Designing a minibinder against a RimJ/RimL family acetyltransferase

The target, a RimJ/RimL family protein N-acetyltransferase from Lysinibacter cavernae: MTEPLHTERLMLRLMRADDLNDIYSYQSDPDACRYLPYEPRSREAVRQNLEVHSKRNTIAEPGDYLRLAIQSRLTSKVLGELYFRLDSTVNRSAEVGWALHPEQHGKGFAAEAASALLDFAFDRVGIHRIFAKLDVRNSASAELCTRLGMRREALFIDDEFAKGEWTSTAIYAVLEREWAARQS

The starting 65-residue binder: RLDRLRAALRRQLDFAREEARKRGDRRARRELAEIIRAFERSRGNERAYLEARRRFFRFERRYFF

Folding the sequences together gives this model.
């Protein structure tokens, strides 16, 4: 992806080194990381990861990914992030994910950002099926998946041991034809 | 084709291993070594390939994301 995606209030673009302070503010927050597969990050870990992510701009092989900053058009602050990973070229499937700064919840930003990402995936990348994997306790993300028209297709009970406890995974998915039918 | 898929995953594993080495992260390097061993046993075995890939994608989300 070489051009940003634009929405009413947001610009979605590749992460860059200048995003460090904004991204660190939520990746270091225990509440923001509660349902993520990692512990709150140190500033150095965020910096090292940004160096890797900022160079990932190609989607050609399974495992290729984009990490996108969700940037406010009004304030220029990075409010959170999107994740897109090509899962299968043969089946044309991809995984998506998102995270917002806790103070940015409840304003429709995640839905606005995720909708634009799904449009990009279906229209520009040519994806047939998009799925999201989330901790079953993450009710906010589950509600977002439902608002996006994604079906819960699987529940794996105690399928991961993470951060000192057994956790369960839900999988939500949507097909290109289902997305097209919604006319959003 | 399995061979092309394994080649792509090999490149991704090699990149991650080198990054963990640069960071001096011994725990990450040991975990990657285990995933790489599982990957090497996946020659001619699509199910084993998918399992190694699943382990690697999970590792990437924990370590890099």
């Amino acid at each position: 992806m070489t051009e940003p995606l634009h929405t009413e209030r947001l610009m979605l673009r590749l992460m860059r080194a200048d995003d460090l302070n904004d991204i660190y503010s939520y990746q270091s927050d225990p509440d923001a990381c509660r349902y993520l597969p990692y512990e709150p990050r140190s500033r150095e870990a965020v910096r090292q990861n940004l160096e890797v992510h900022s160079k990932r701009n190609t989607i050609a092989e399974p495992g290729d990914y984009l990490r996108l900053a969700i940037q406010s058009r009004l304030t220029s602050k990075v409010l959170g992030e999107l994740y897109f990973r090509l899962d299968s070229t043969v089946n044309r499937s991809a995984e998506v994910g998102w995270a917002l700064h806790p103070e940015q919840h409840g304003k429709g930003f995640a839905a606005e950002a995720a909708s634009a990402l799904l449009d990009f995936a279906f229209d520009r990348v040519g994806i047939h099926r998009i799925f999201a994997k989330l901790d079953v306790r993450n009710s906010a993300s589950a509600e977002l998946c439902t608002r996006l028209g994604m079906r819960r297709e699987a529940l794996f009970i105690d399928d991961e041991f993470a951060k000192g406890e057994w956790t369960s995974t839900a999988i939500y998915a949507v097909l290109e034809r289902e997305w097209a039918a919604r006319q959003s | 084709r399995l061979d092309r898929l394994r080649a792509a995953l090999r490149r991704q594993l090699d990149f991650a291993r080198e990054e963990a080495r640069k960071r001096g992260d011994r725990r990450a390097r040991r975990e990657l070594a285990e995933i790489i061993r599982a990957f090497e046993r996946s020659r001619g075995n699509e199910r084993a390939y998918l399992e190694a890939r699943r382990r690697f994608f999970r590792f990437e989300r924990r370590y890099f994301f």

The target site combines a helical stretch (Gln48, Asn49, Val52, His53), strands (Tyr65, Arg67, Tyr83, Arg85, Asp87, Glu95, Glu160) and loops (Pro37, Arg41, Arg56, Glu61, Pro62). The binder meets it with its first and third helices and its last residue. All structures and binding effects here, however plausible, are computed predictions rather than measurements.

1. F57Y+E60F is predicted to be harmless, ranking about level with the start. Binder Tyr57 keeps its packing on target Gly63 and Arg85 and adds a hydrogen bond to the Gly63 backbone. Position 60 trades a salt bridge with target Arg85 for packing on target Tyr65, and binder Phe65 loses a backbone hydrogen bond. Gains and losses may cancel, and the start remains the current lead.

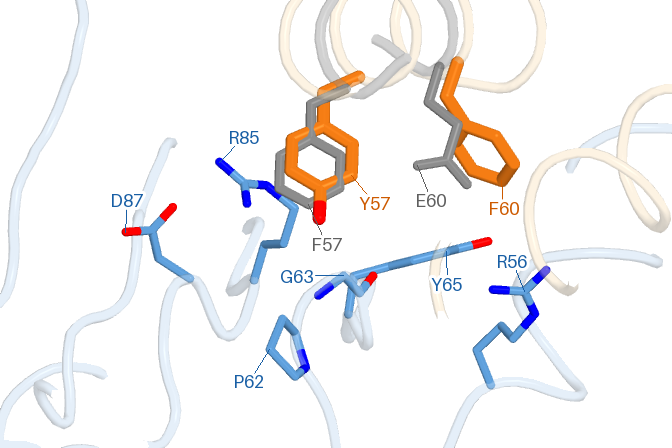
F57Y+E60F near target Gly63, Tyr65 and Arg85, with old side chains gray, new ones orange and target residues blue. Only one of the repeated predictions is pictured each time, with dashes for its possible hydrogen bonds; a bond that most other predictions lack is treated as absent in the text.

2. F15I+F64T+F65Q is predicted to be very harmful. No reliable binding arrangement emerges. Three binder rings go at once: Phe15 lay on target Val52, and Phe65 against target His53, Tyr65, Arg67 and Tyr83, while Phe64 bonded through its backbone. Lost nonpolar surface is a plausible cause.

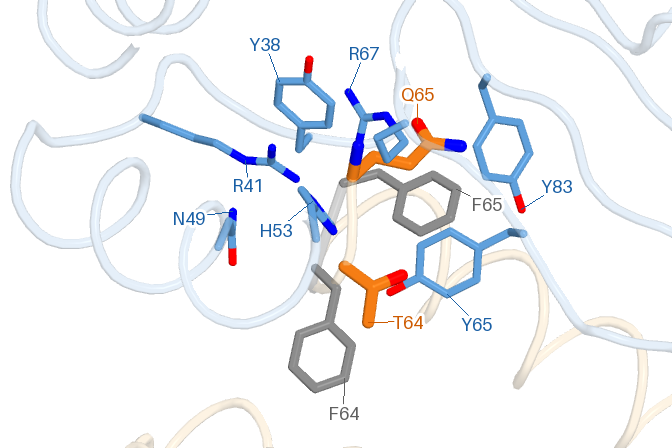
F65Q and F64T beside target Asn49, His53, Tyr65, Arg67 and Tyr83.

3. For E19V+R58Y+R62M, the predicted effect is harmful. Binder Tyr58 gives up arginine's salt bridge with target Glu160, Met62 only grazes target Pro37, and Val19 rests on target Gln48 instead of Val52. The binder shifts, gaining some contacts but losing its first helix's hold on target Pro62.

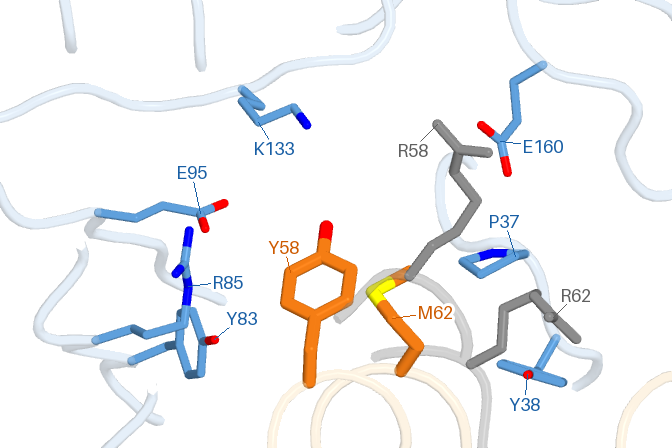
R62M and R58Y near target Pro37, Arg85 and Glu160.

4. R4K+R23I+F64L is expected to be severely harmful, and the model cannot place the binder with confidence. Binder Arg4 had paired with target Glu61, and Arg23 had hydrogen-bonded to target Gln48 and Asn49. Isoleucine's side chain cannot make those bonds, which makes R23I a suspect.

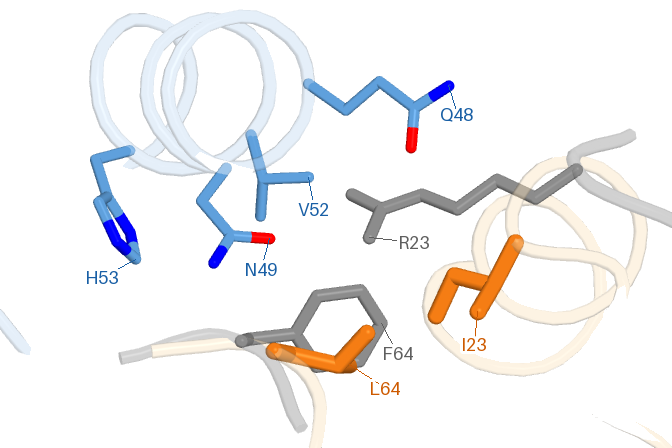
F64L and R23I with target Gln48, Asn49, Val52 and His53.

5. With R53N+F65Y, the prediction is strongly harmful. Binder Arg53 held target Asp87 by a salt bridge and a bond to its backbone; the shorter, neutral asparagine makes no lasting contact. The binder's new Tyr65 keeps target Tyr83 but packs on Pro37 rather than His53, Tyr65 and Arg67. Either disturbance could be responsible.

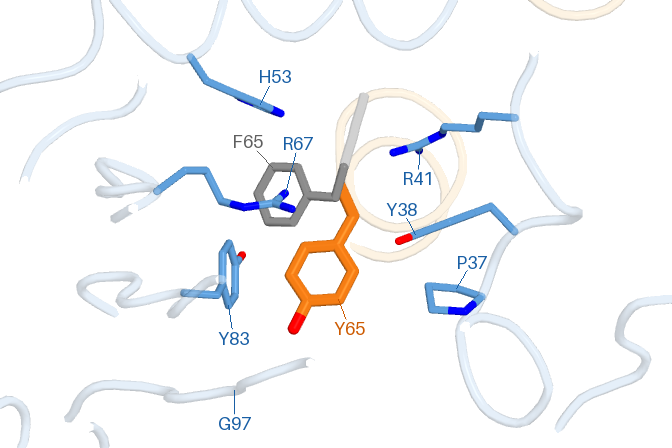
F65Y among target Pro37, Arg41, His53, Arg67 and Tyr83.

6. F15Y+F65L comes out as harmful in the prediction. Binder Tyr15 still covers target Val52, and Leu65 still packs on target Tyr65, Arg67 and Tyr83, though no longer on His53. Such modest contact changes do not clearly explain the drop.

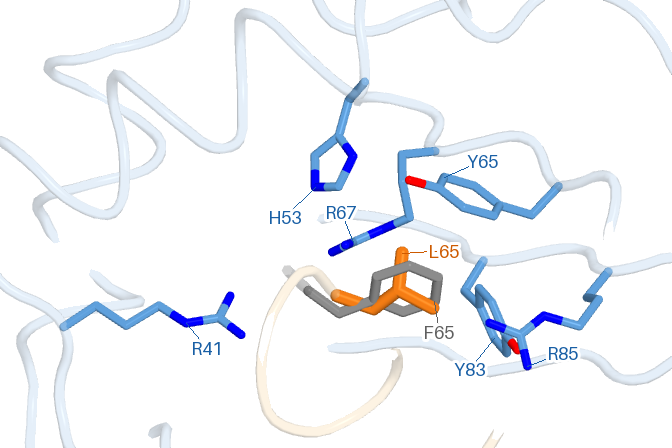
F65L with target His53, Tyr65, Arg67 and Tyr83.

7. F57I+F64L is predicted to be helpful and becomes the current lead. Binder Ile57 keeps the packing on target Arg85, while Leu64 only brushes the target where Phe64 made backbone hydrogen bonds. Elsewhere, binder Phe15 reaches target Arg56 and Arg58 bonds to the backbone of target Phe161, although binder Lys22 nears the like-charged target Lys55. Smaller side chains may let the binder settle better. F64L alone now seems an unlikely explanation for variant 4.

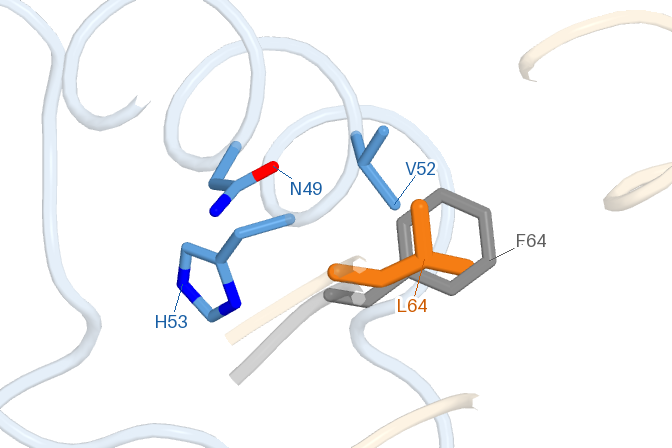
F64L next to target Asn49, Val52 and His53.

8. Q12H+R62H is modelled as very harmful. Binder His12 exchanges glutamine's hydrogen bond to the target Pro62 backbone for contacts with target Gly63 and Asp64, and His62 adds a bond to the target Pro37 backbone. Meanwhile binder Glu60 loses its salt bridge with target Arg85. The size of the penalty is not evident from these contacts.

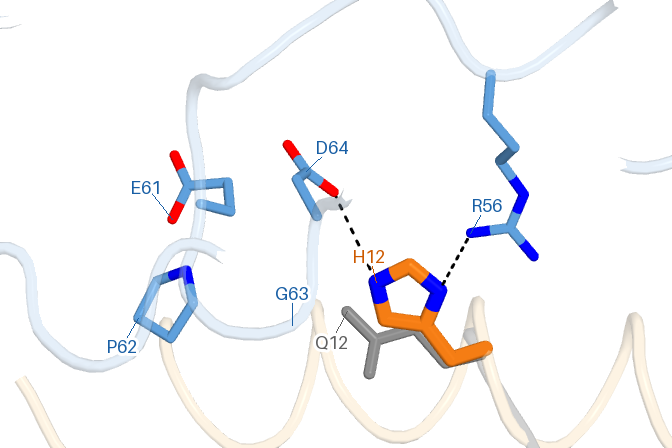
Q12H beside target Pro62, Gly63 and Asp64.

9. The prediction for L5F+E19D+E60K is severely harmful. No dependable pose is found. Binder Glu60 had bridged target Arg56 and Arg85, so lysine would bring positive charge to a positive patch. Asp19 also offers target Val52 less side chain, and Phe5 adds bulk by target Pro62.

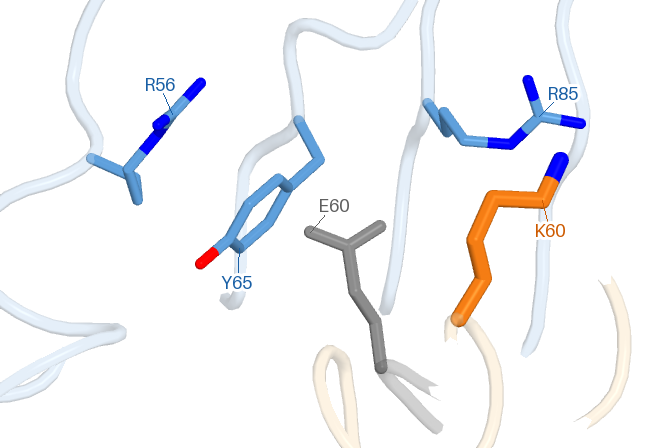
E60K with target Arg56, Tyr65 and Arg85.

10. E60G+Y63R is predicted to be highly harmful. The binder's placement becomes uncertain. Glycine removes the salt bridges of binder Glu60 and may loosen the third helix, while arginine replaces a tyrosine that lightly touched target Arg41 and Asn49, possibly putting like charges together.

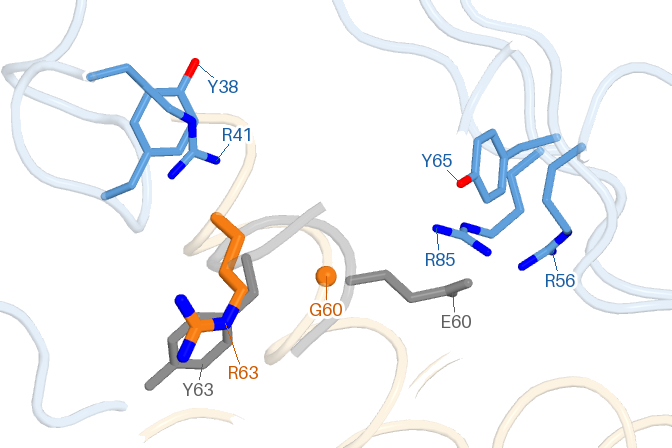
Y63R and E60G laid onto the earlier design's pose, near target Arg41, Arg56 and Arg85.

11. A8I+R58K+R61K is expected to be helpful, and takes over as the current lead. Binder Ile8 packs on target Glu61 as alanine did, and Lys58 retains the salt bridge with target Glu160. Binder Lys61 keeps its contacts with target Arg41 and Tyr83, adding packing on Pro37 and a salt bridge with Glu95. That fit may outweigh the contacts shed by binder Leu5, Phe15 and position 58, though no swap is tested alone.

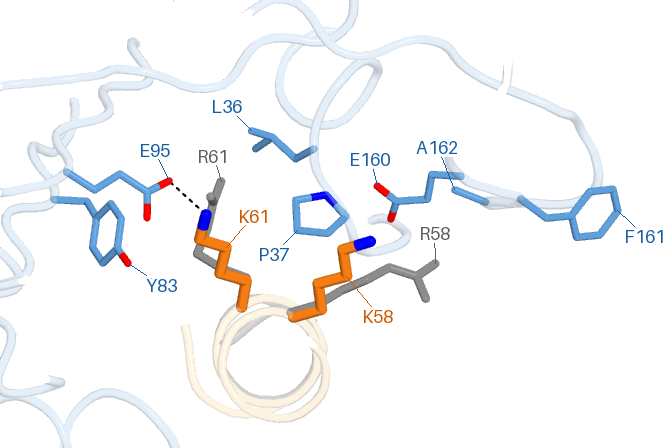
R61K and R58K with target Pro37, Tyr83, Glu95 and Glu160.

12. For E60A+K61H, the computed effect is very harmful. Binder His61 still packs on target Pro37 and Tyr83 but loses the Glu95 salt bridge and the backbone bond to Arg41, as might be expected of a shorter, mostly neutral residue. Binder Ala60 touches nothing consistently, though glutamate's contacts in this lead were already faint.

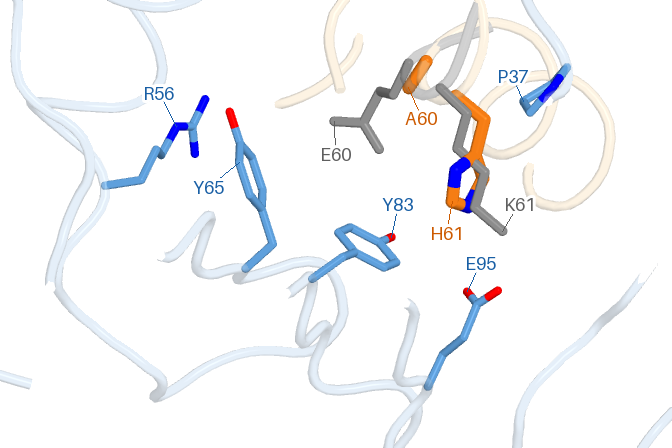
K61H and E60A near target Pro37, Arg56, Tyr83 and Glu95.

13. L5V+E19D+L64K is predicted to be strongly harmful. The model settles on no convincing complex. Binder Leu5 had scarcely reached target Pro62, but Leu64 bonded through its backbone to target His53, and lysine there would add charge near target Arg41 and Arg67. E19D also featured in variant 9, so shortening the side chain over target Val52 is another candidate.

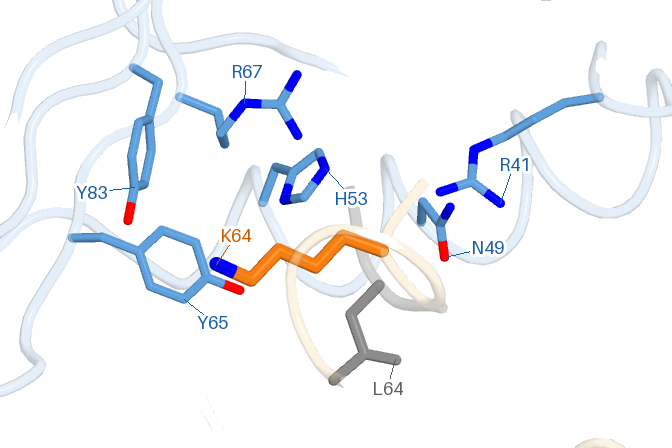
L64K laid onto the earlier design's pose, with target Arg41, His53 and Arg67.

14. R53K+E60I is severely harmful by prediction, with no trustworthy pose. Lysine keeps the charge of binder Arg53 but lacks the broad guanidinium group that bonded to target Asp87. Both replacements of this arginine accompany large losses, suggesting it matters, though here isoleucine also removes the acid at binder position 60.

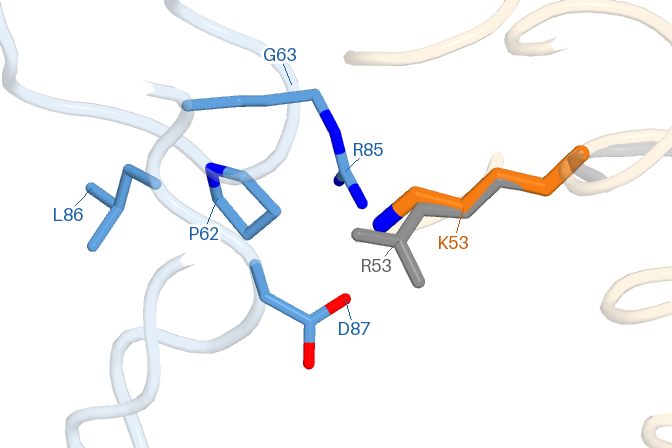
R53K laid onto the earlier design's pose, near target Arg85 and Asp87.

15. L5K+Y63H+F65A is modelled as highly harmful. Binder positions 5 and 63 contribute little contact before or after. Binder Ala65, however, packs only on target Tyr38, abandoning His53, Tyr65, Arg67 and Tyr83. A methyl group is probably too small to cover that surface.

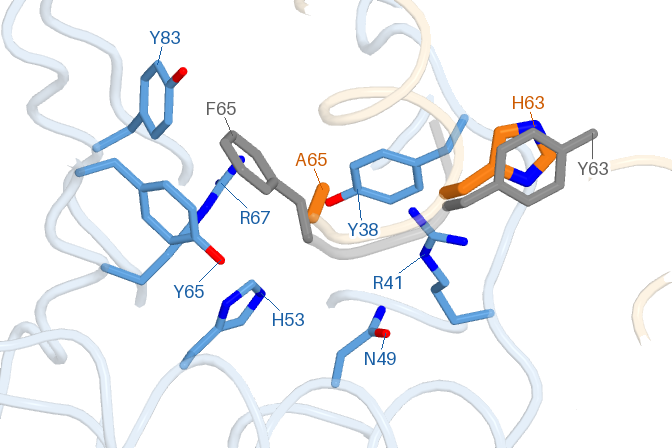
F65A and Y63H among target Tyr38, His53, Tyr65, Arg67 and Tyr83.

16. R1S+F65V is predicted to be helpful, giving a new current lead. Binder residue 1 has no stable target contact in either form. Val65 packs on target Tyr65, Arg67 and Tyr83, and its backbone bonds to Arg41 instead of Asn49. Binder Tyr63 picks up Asn49 through its backbone, and Glu60 packs on target Tyr65. Compact valine may seat the helix end better, but leucine made similar contacts in variant 6, and R1S could contribute.

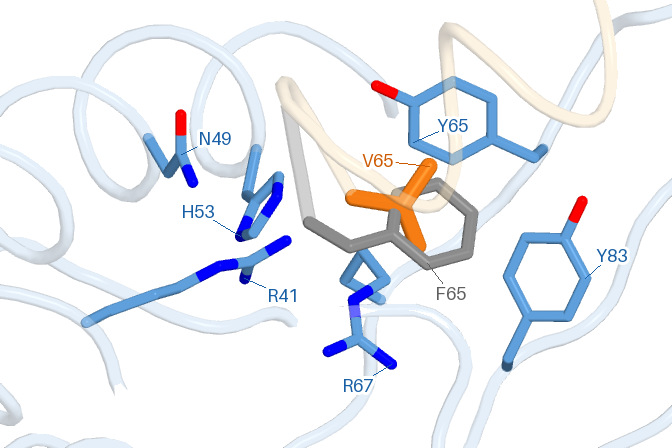
F65V with target Arg41, Tyr65, Arg67 and Tyr83.

17. With K58Y+V65E, the expected effect is harmful. Binder Glu65 gains a salt bridge with target Arg67 and still packs on target Tyr65 and Tyr83, but Tyr58 leaves target Glu160 for Pro37. Binder Glu60, Lys61 and Leu64 each lose a contact. The new ion pair seemingly cannot cover these losses or the cost of stripping water from the acid.

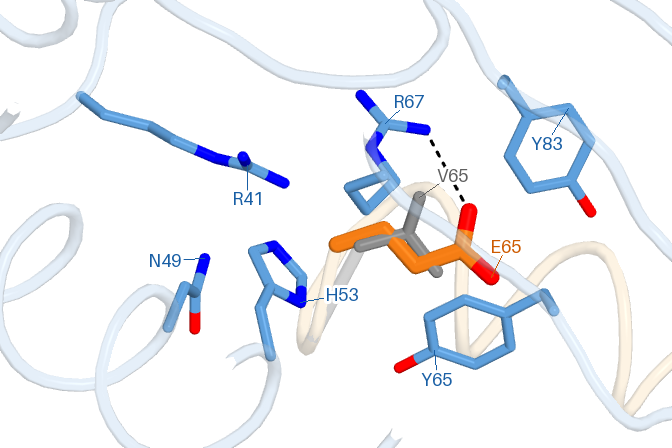
V65E with target Arg41, His53, Tyr65, Arg67 and Tyr83.

The best design is variant 16, which carries R1S+A8I+F57I+R58K+R61K+F64L+F65V and is predicted to bind far better than the start, with a confidently modelled interface: SLDRLRAILRRQLDFAREEARKRGDRRARRELAEIIRAFERSRGNERAYLEARRRFIKFEKRYLV

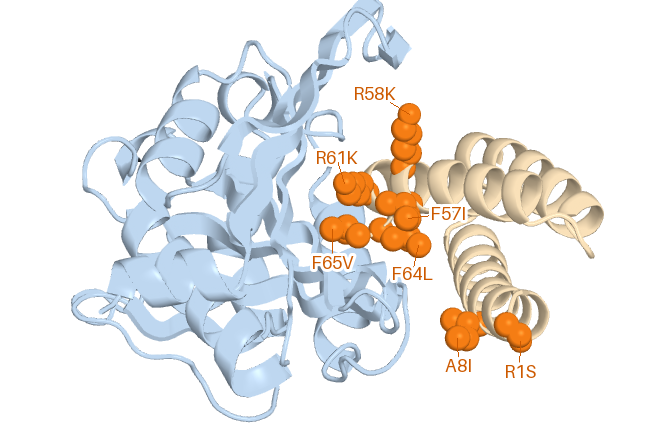
The whole final complex, target pale blue and binder pale orange, with side chains that differ from the start as orange spheres.

Since swaps always came in groups, this target's preferences are inferences. On the binder's third helix, the predictions favor Arg53 against target Asp87, isoleucine at 57 on target Arg85, lysine at 58 by target Glu160, and lysine at 61 reaching past target Pro37 and Tyr83 to Glu95. Glutamate suits binder position 60 near target Arg56, though phenylalanine was tolerated early on. Binder residues 61 to 65 supply backbone hydrogen bonds to target Arg41, Asn49 and His53, ending with leucine at 64 and a nonpolar residue at 65, valine in the best design, against target Tyr65, Arg67 and Tyr83.

On the binder's first helix, the predictions favor Ile8 and Arg11 at target Glu61, Gln12 at the target Pro62 backbone, Phe15 and Glu19 over target Val52, and Arg23 bonding to target Gln48 and Asn49. They argue against adding positive charge at binder positions 60, 63 or 64, replacing Arg53, shortening Glu19, putting tyrosine at 58 or histidine at 61, and making residue 65 tiny or polar.